# Mutating a minibinder against a CaiF/GrlA family regulator

The target is a CaiF/GrlA family transcriptional regulator from Enterobacteriaceae.

Target sequence: MARKLKINPVIPECVADLKGYPLYIIVAYWGLRNNKTLTTTDVSRNFLITQQQSYDVLTYIYQEAQKQITATKRTLFNEHKRRISAFRILDIDKGILRTPKKRLHMPATTIYQLSQ

Starting minibinder: GPSSQEEYVRLWRRIDEYLDIIYHDFAEWAEQNGLELTERDARDFTNELDRIADRIIRRRLRQ

Backbone model:
Amino acid sequence: MARKLKINPVIPECVADLKGYPLYIIVAYWGLRNNKTLTTTDVSRNFLITQQQSYDVLTYIYQEAQKQITATKRTLFNEHKRRISAFRILDIDKGILRTPKKRLHMPATTIYQLSQ
Amino acid sequence: GPSSQEEYVRLWRRIDEYLDIIYHDFAEWAEQNGLELTERDARDFTNELDRIADRIIRRRLRQ
Repeated sequence: MARKLKINPVIPECVADLKGYPLYIIVAYWGLRNNKTLTTTDVSRNFLITQQQSYDVLTYIYQEAQKQITATKRTLFNEHKRRISAFRILDIDKGILRTPKKRLHMPATTIYQLSQ
Repeated sequence: GPSSQEEYVRLWRRIDEYLDIIYHDFAEWAEQNGLELTERDARDFTNELDRIADRIIRRRLRQ
């Protein structure tokens, strides 16, 4: 039974300056700086994390980080009538970067707990 | 008064509702005409709509 959640994401160059912050902050800035609508597949592919991890990060951004990250969500459908959530990051409060870096280096399991 | 960014978010939320309707109407039409949208098609279509809306809003707020 594997409960071990170790995330060693690849950090895209355009947000490499944010290494050390929680993954949800890095992903949010990635979306903001690229001015693009993001799917779970986009995040999974670019950060080399699982689809589930990507979904958890985007859901946290949209549902739990509302005070500091402004985002919208649109439901799309693929050729199999399955729902695809697409997110657009509109704004990030600069105060979000005052989070202590020590906590930003915590294991992935801890990051997801904070994300939830 | 609201800042330029606050006004951008306000306008975006209003436009986003409309773009959602446009996407689903187009997707329905496409299906009825044998043009089922793949995940890539759906993402590309919505990205282009969003980019156009973003450009229009930002131009308006600059003036």

All structures and outcomes here are computed predictions, plausible but not checked by experiment.

## Round 1: T46D

The template is the best design so far, initially the starting sequence. What happens when T46, in its second helix, becomes aspartate?

T46D is a poorer predicted binder. The threonine hydrogen-bonds to target R74 and rests against target L76, whereas the mutant cannot be placed reliably on the target. An acid might seem a good partner for R74, but a charge beside the nonpolar L76 may be costly. The template stays.

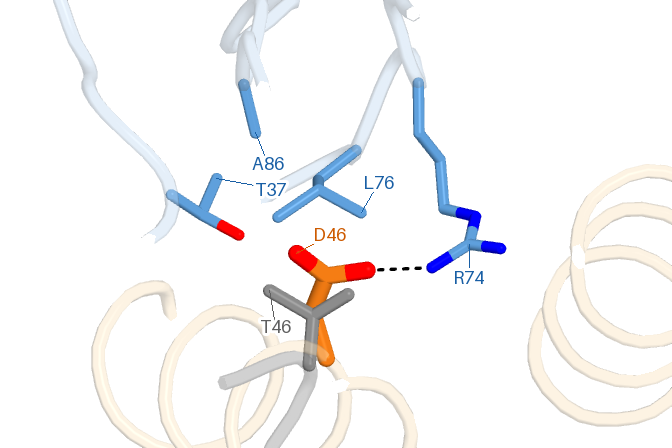
T46D near target T37, R74, L76 and A86, with the old side chain gray, the new one orange and target residues blue. Only one of the repeated predictions is pictured each time, with dashes for its possible hydrogen bonds; the description keeps to bonds found in a majority of the models.

## Round 2: T46H

How does histidine fare at the same position?

With T46H the modelled interface deteriorates, and again no trustworthy arrangement emerges, so the new contacts are unknown. The ring may be too bulky for the space beside target R74 and L76. Threonine is retained.

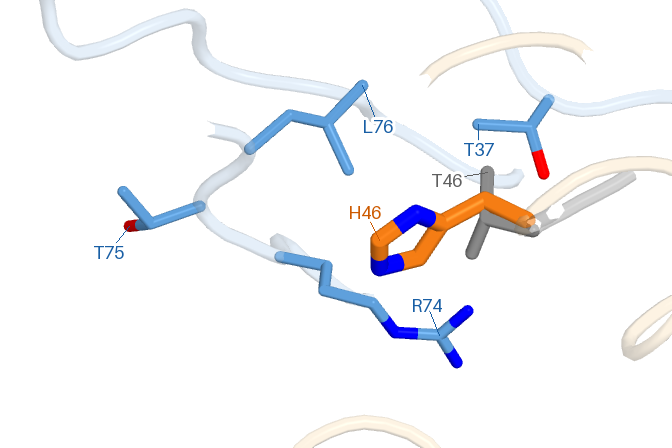
T46H with target T37, R74, T75 and L76.

## Round 3: D16G + R43H

What follows from glycine at binder position 16, in the first helix, together with histidine at 43, in the second?

D16G + R43H leaves predicted binding about the same. Position 16 exchanges a salt bridge with target R74 for a backbone hydrogen bond to it. Position 43 gives up its salt bridge with target D42 but still touches T39, now lies against D42, and hydrogen-bonds to the target's T37 backbone. The mutations could each be neutral or could offset one another. Neither is adopted in this round.

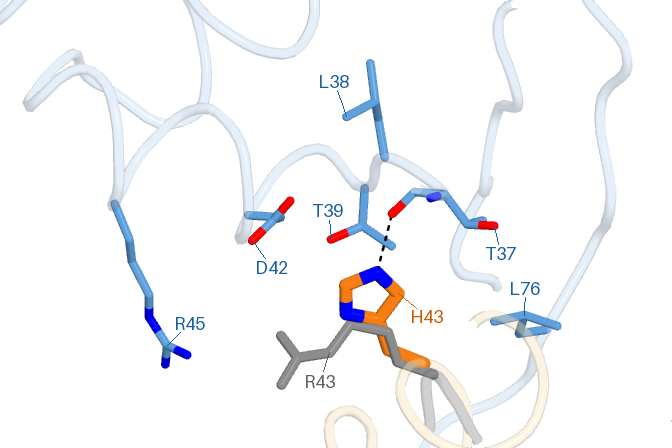
R43H with target T37, L38, T39, D42, R45 and L76.

## Round 4: E31D

Does it matter if E31, in the binder's first helix, is shortened to aspartate?

E31D makes no appreciable difference to the modelled interface. Either acid forms a salt bridge with target K81, whose long, flexible side chain can probably adjust to the change in reach. The template keeps E31.

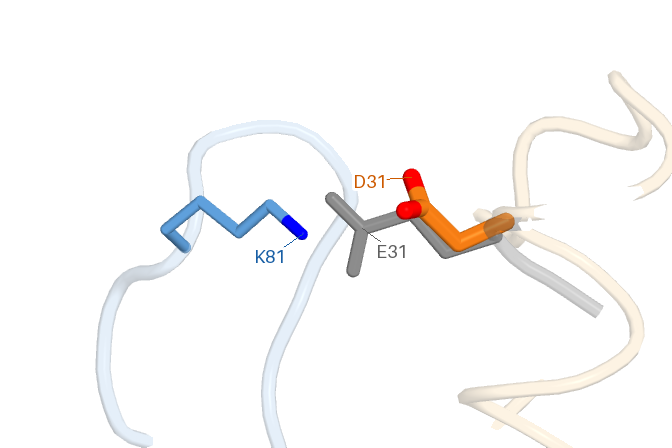
E31D with target K81.

## Round 5: R43H

What does histidine at binder position 43 do alone?

R43H is predicted to strengthen binding and joins the template. Arginine pairs with target D42 but also brings a positive charge close to target R45. The mostly neutral histidine probably relieves that repulsion, while fitting against target T39 and D42 and hydrogen-bonding to the T37 backbone. Nearby, binder N47 settles against target T37, and binder R51 reaches the backbone of target N34 and N35. In hindsight, D16G seems to cancel this benefit in round 3, perhaps through the lost salt bridge or because glycine destabilizes helices.

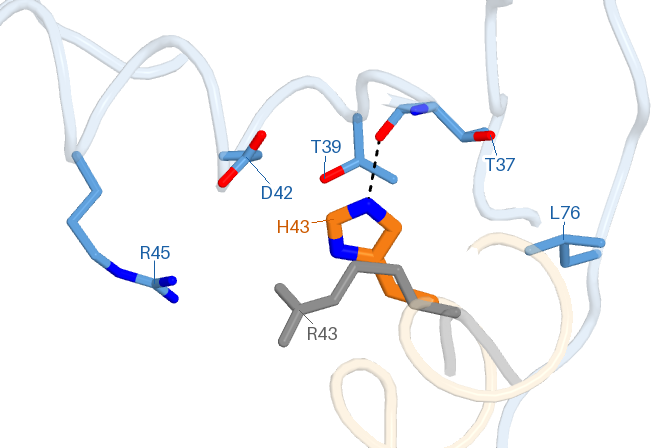
R43H with target T37, T39, D42, R45 and L76.

## Round 6: E39Q

What is the effect of turning E39, in the binder's second helix, into its amide?

E39Q is predicted to weaken binding. Glutamine preserves the hydrogen bond to target T41 and the contact with I84, and even touches target N78, so the contacts do not explain the decline. The negative charge may matter, since glutamate is the stronger hydrogen-bond acceptor. E39 remains.

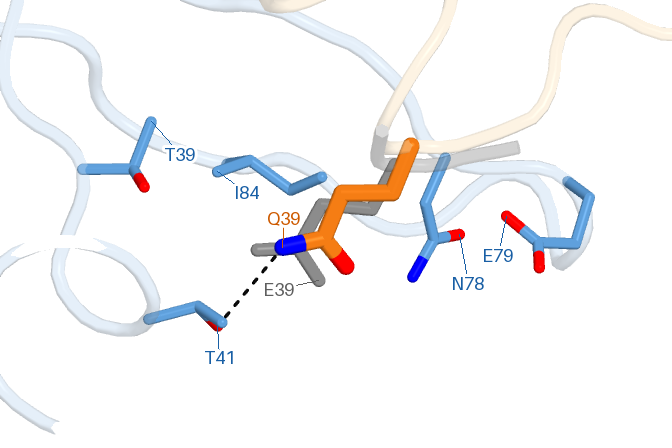
E39Q with target T39, T41, N78, E79 and I84.

## Round 7: E39Q + R51I

How does that glutamine fare alongside isoleucine at binder position 51, farther along the same helix?

The modelled interface deteriorates with E39Q + R51I. Q39 still engages target T41 and I84, and its backbone bonds to target E79. Isoleucine cannot reproduce the hydrogen bonds from R51 to the target's N34 and N35 backbone, and only grazes N35. Because E39Q is unfavorable alone, the isoleucine's share is unclear. Both are dropped.

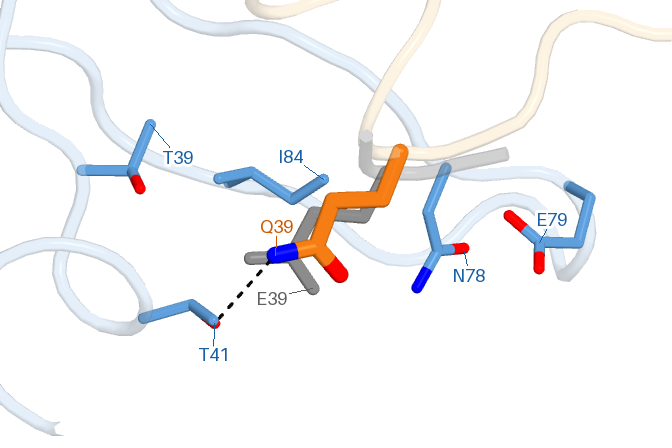
E39Q with target T39, T41, N78, E79 and I84.

## Round 8: Q5N + E39V

What if Q5, early in the binder's first helix, becomes asparagine while E39 becomes valine?

Q5N + E39V yields a poorer predicted binder. Q5 hydrogen-bonds to the target's L90 backbone and leans on D91, while the shorter asparagine bonds to D91 instead. Valine keeps contact with target I84 but has no polar group to offer T41. Either loss could be responsible, and the template is unchanged.

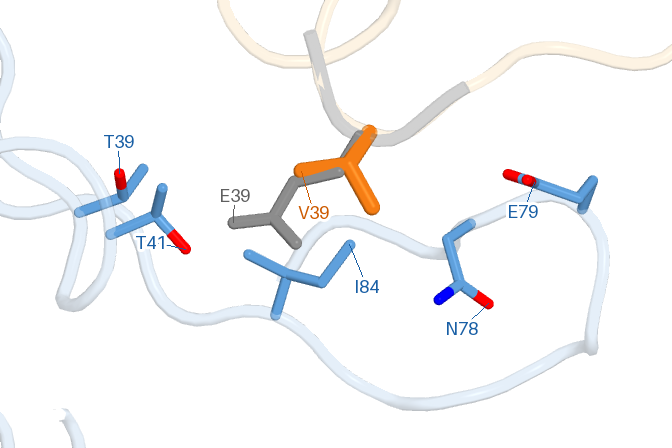
E39V with target T39, T41, N78, E79 and I84.

## Round 9: L19Y

What comes of placing tyrosine at binder position 19, in the first helix?

L19Y is predicted to weaken binding sharply. Leucine only brushes target R74, and with tyrosine no dependable complex is obtained. A large ring may crowd the interface or disturb the fit between the binder's own helices, though the contacts cannot show this. L19 stays.

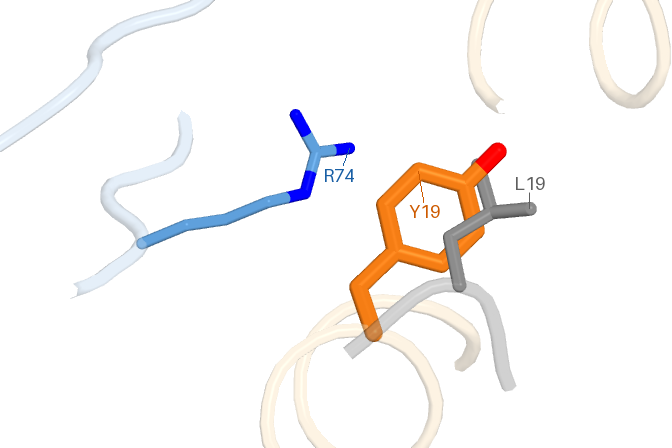
L19Y with target R74.

## Round 10: L37F + R51K

How does the binder respond to phenylalanine at position 37, in the loop between its helices, plus lysine at 51?

L37F + R51K makes the modelled interface deteriorate. The hydrogen bond between the backbones of binder residue 37 and target E79 survives. Lysine retains the charge of R51 but loses its bonds to the target's N34 and N35 backbone, making only faint contact with N35. That loss or the bulkier loop residue could be the cause, and neither mutation is kept.

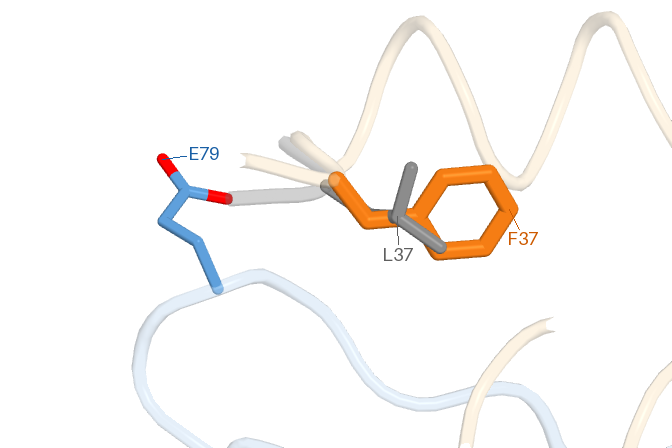
L37F with target E79.

## Round 11: D54E

What does lengthening D54, in the binder's second helix, do?

D54E is a poorer predicted binder. In the current template, aspartate hydrogen-bonds to target N35 and forms a salt bridge with target R88. Glutamate holds on to N35 but loses R88, suggesting that the extra length misplaces the charge. Binder Q5 gains a hydrogen bond to target D91, evidently without compensating. D54 is retained.

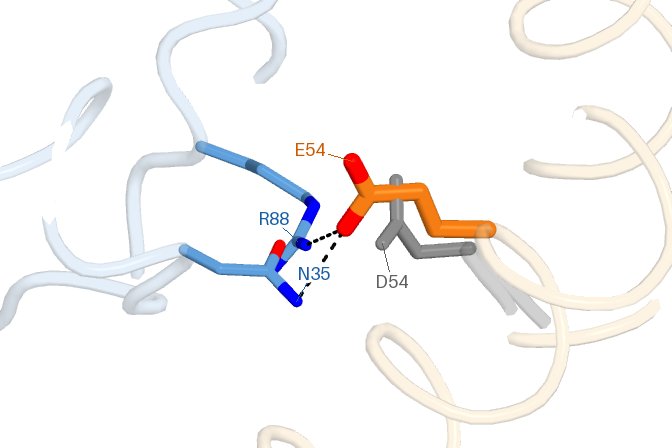
D54E with target N35 and R88.

## Round 12: D50E + R51N

What happens when binder D50 becomes glutamate and its neighbor R51 becomes asparagine?

With D50E + R51N the modelled interface improves greatly, and the pair enters the template. D50 hydrogen-bonds to target T37 and forms a salt bridge with R74, but merely lies against R88. The longer E50 keeps these contacts and adds a salt bridge with R88, as binder D54 loses its own. N51 leaves the target's N34 and N35 backbone to hydrogen-bond to R88, and binder D20 gains a salt bridge with target R74.

An acid that reaches both arginines, with one less positive charge next door, plausibly suits this basic patch. Neither mutation is tested alone, so the credit belongs to the pair.

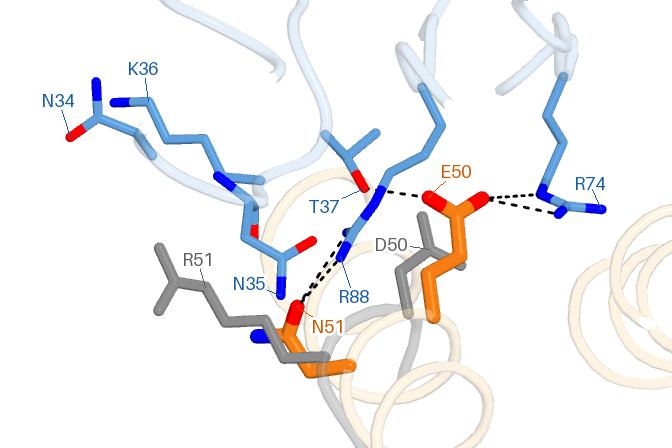
D50E + R51N with target N34, N35, K36, T37, R74 and R88.

## Round 13: T46M

On this template, how does methionine fare at binder position 46?

T46M is predicted to weaken binding. Threonine here touches only target L76, while methionine reaches R74 too. However, binder T38 loses its contact with target E79, and the E39 backbone loses its hydrogen bond to that residue. The longer side chain may nudge the binder out of position. T46 stays.

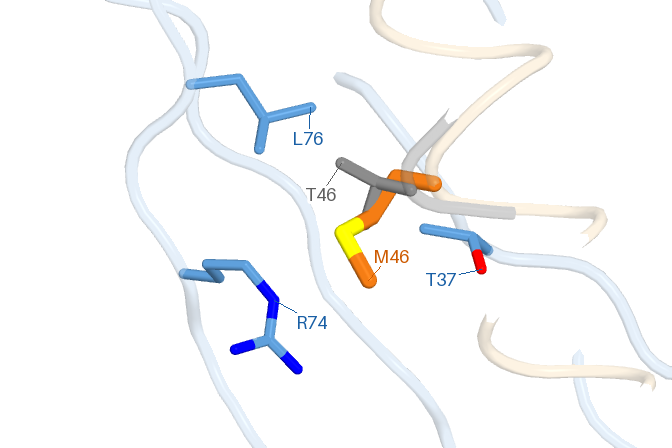
T46M with target T37, R74 and L76.

## Round 14: N47Q

What is the result of extending N47, in the binder's second helix, to glutamine?

N47Q gives a better predicted binder and is carried forward. Glutamine keeps the hydrogen bond to the target's T37 backbone and still rests on that residue. It gives up asparagine's other bonds to target T37 and R88, and binder D54 loses its bond to target N35. The contacts therefore do not account for the gain, although glutamine's greater preference for helices may contribute.

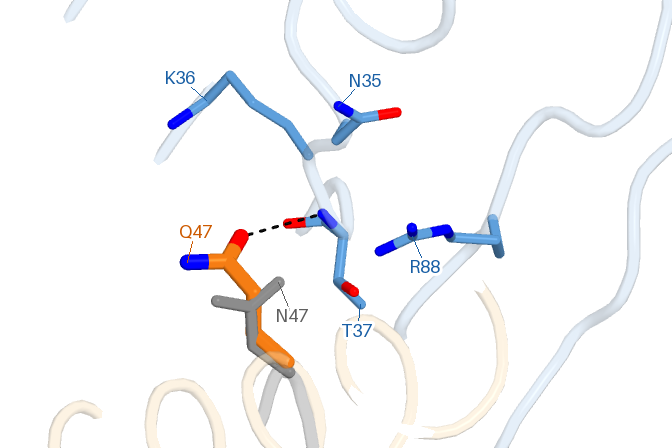
N47Q with target N35, K36, T37 and R88.

## Round 15: T46M

With Q47 next door, what does methionine at binder position 46 do?

Once again the modelled interface deteriorates with T46M. Threonine and methionine now both touch target R74 and L76, so the contacts offer no explanation. Together with the aspartate and histidine results, this suggests a site suited to a compact, uncharged side chain. The template keeps threonine.

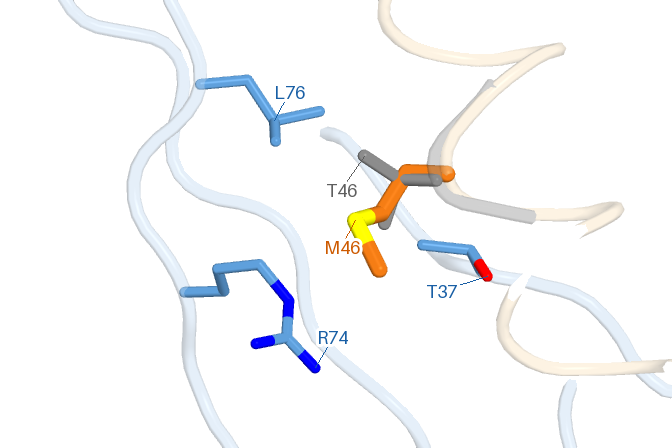
T46M with target T37, R74 and L76.

## Round 16: Q5K + H24L

What follows from lysine at position 5 and leucine at 24, both in the binder's first helix?

Q5K + H24L is predicted to weaken binding. Lysine gains a salt bridge with target D91 but forfeits the hydrogen bond to the L90 backbone. Leucine loses the bond from H24 to the target's T75 backbone and finds no lasting contact. Target R88 also switches its salt bridge from binder E50 to D54. The two mutations cannot be judged separately, and neither is adopted.

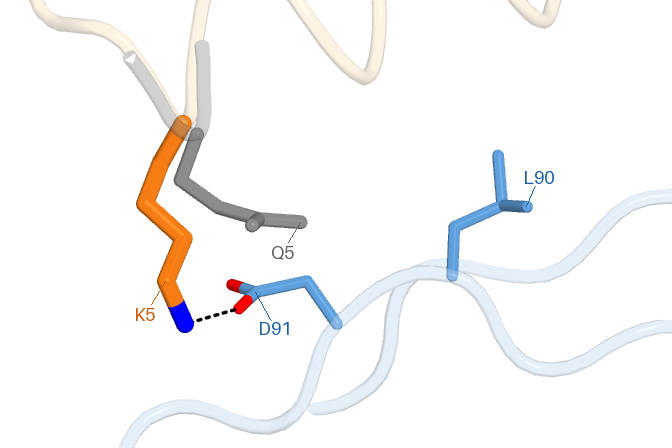
Q5K with target L90 and D91.

## The final design

The best design carries R43H + N47Q + D50E + R51N. It is a far better predicted binder than the start, and its interface is modelled with confidence.

Final sequence: GPSSQEEYVRLWRRIDEYLDIIYHDFAEWAEQNGLELTERDAHDFTQELENIADRIIRRRLRQ

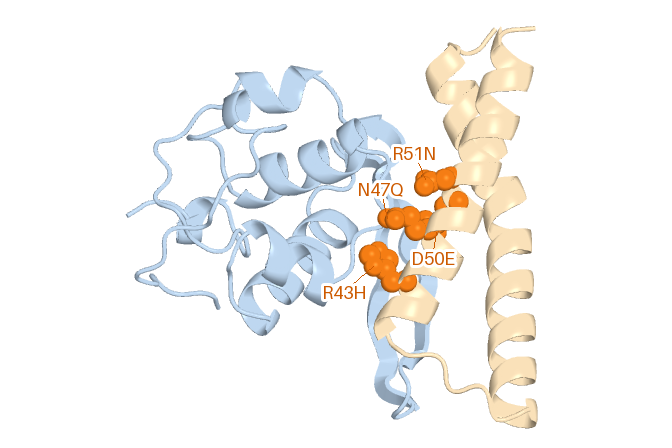
The final complex, with the target pale blue, the binder pale orange and the side chains that differ from the start as orange spheres.

## What this target wants from a binder

The predictions favor acids around target R74 and R88. Binder D16 and D20 pair with R74, while E50 reaches both arginines and neutral N51 hydrogen-bonds to R88. Beside target T37, they favor glutamine at binder position 47 and histidine at 43, where arginine brings a like charge near target R45.

Nonpolar contact comes from binder Y8, V9 and W12 around target L90, and from Y23, A42 and T46 around target L76. Of these, only position 46 is varied, and compact threonine beats aspartate, histidine and methionine.

Glutamate is preferred at binder position 39, facing target T41 and I84, while either acid serves at 31, opposite target K81. Binder Q5, Y23, H24 and L37 hydrogen-bond to the target's backbone and seem worth preserving, though the mutations at 5, 24 and 37 come only in pairs.

The predictions argue against tyrosine at binder position 19, glutamate at 54 and probably glycine at 16. They also show that an added contact does not guarantee a better design.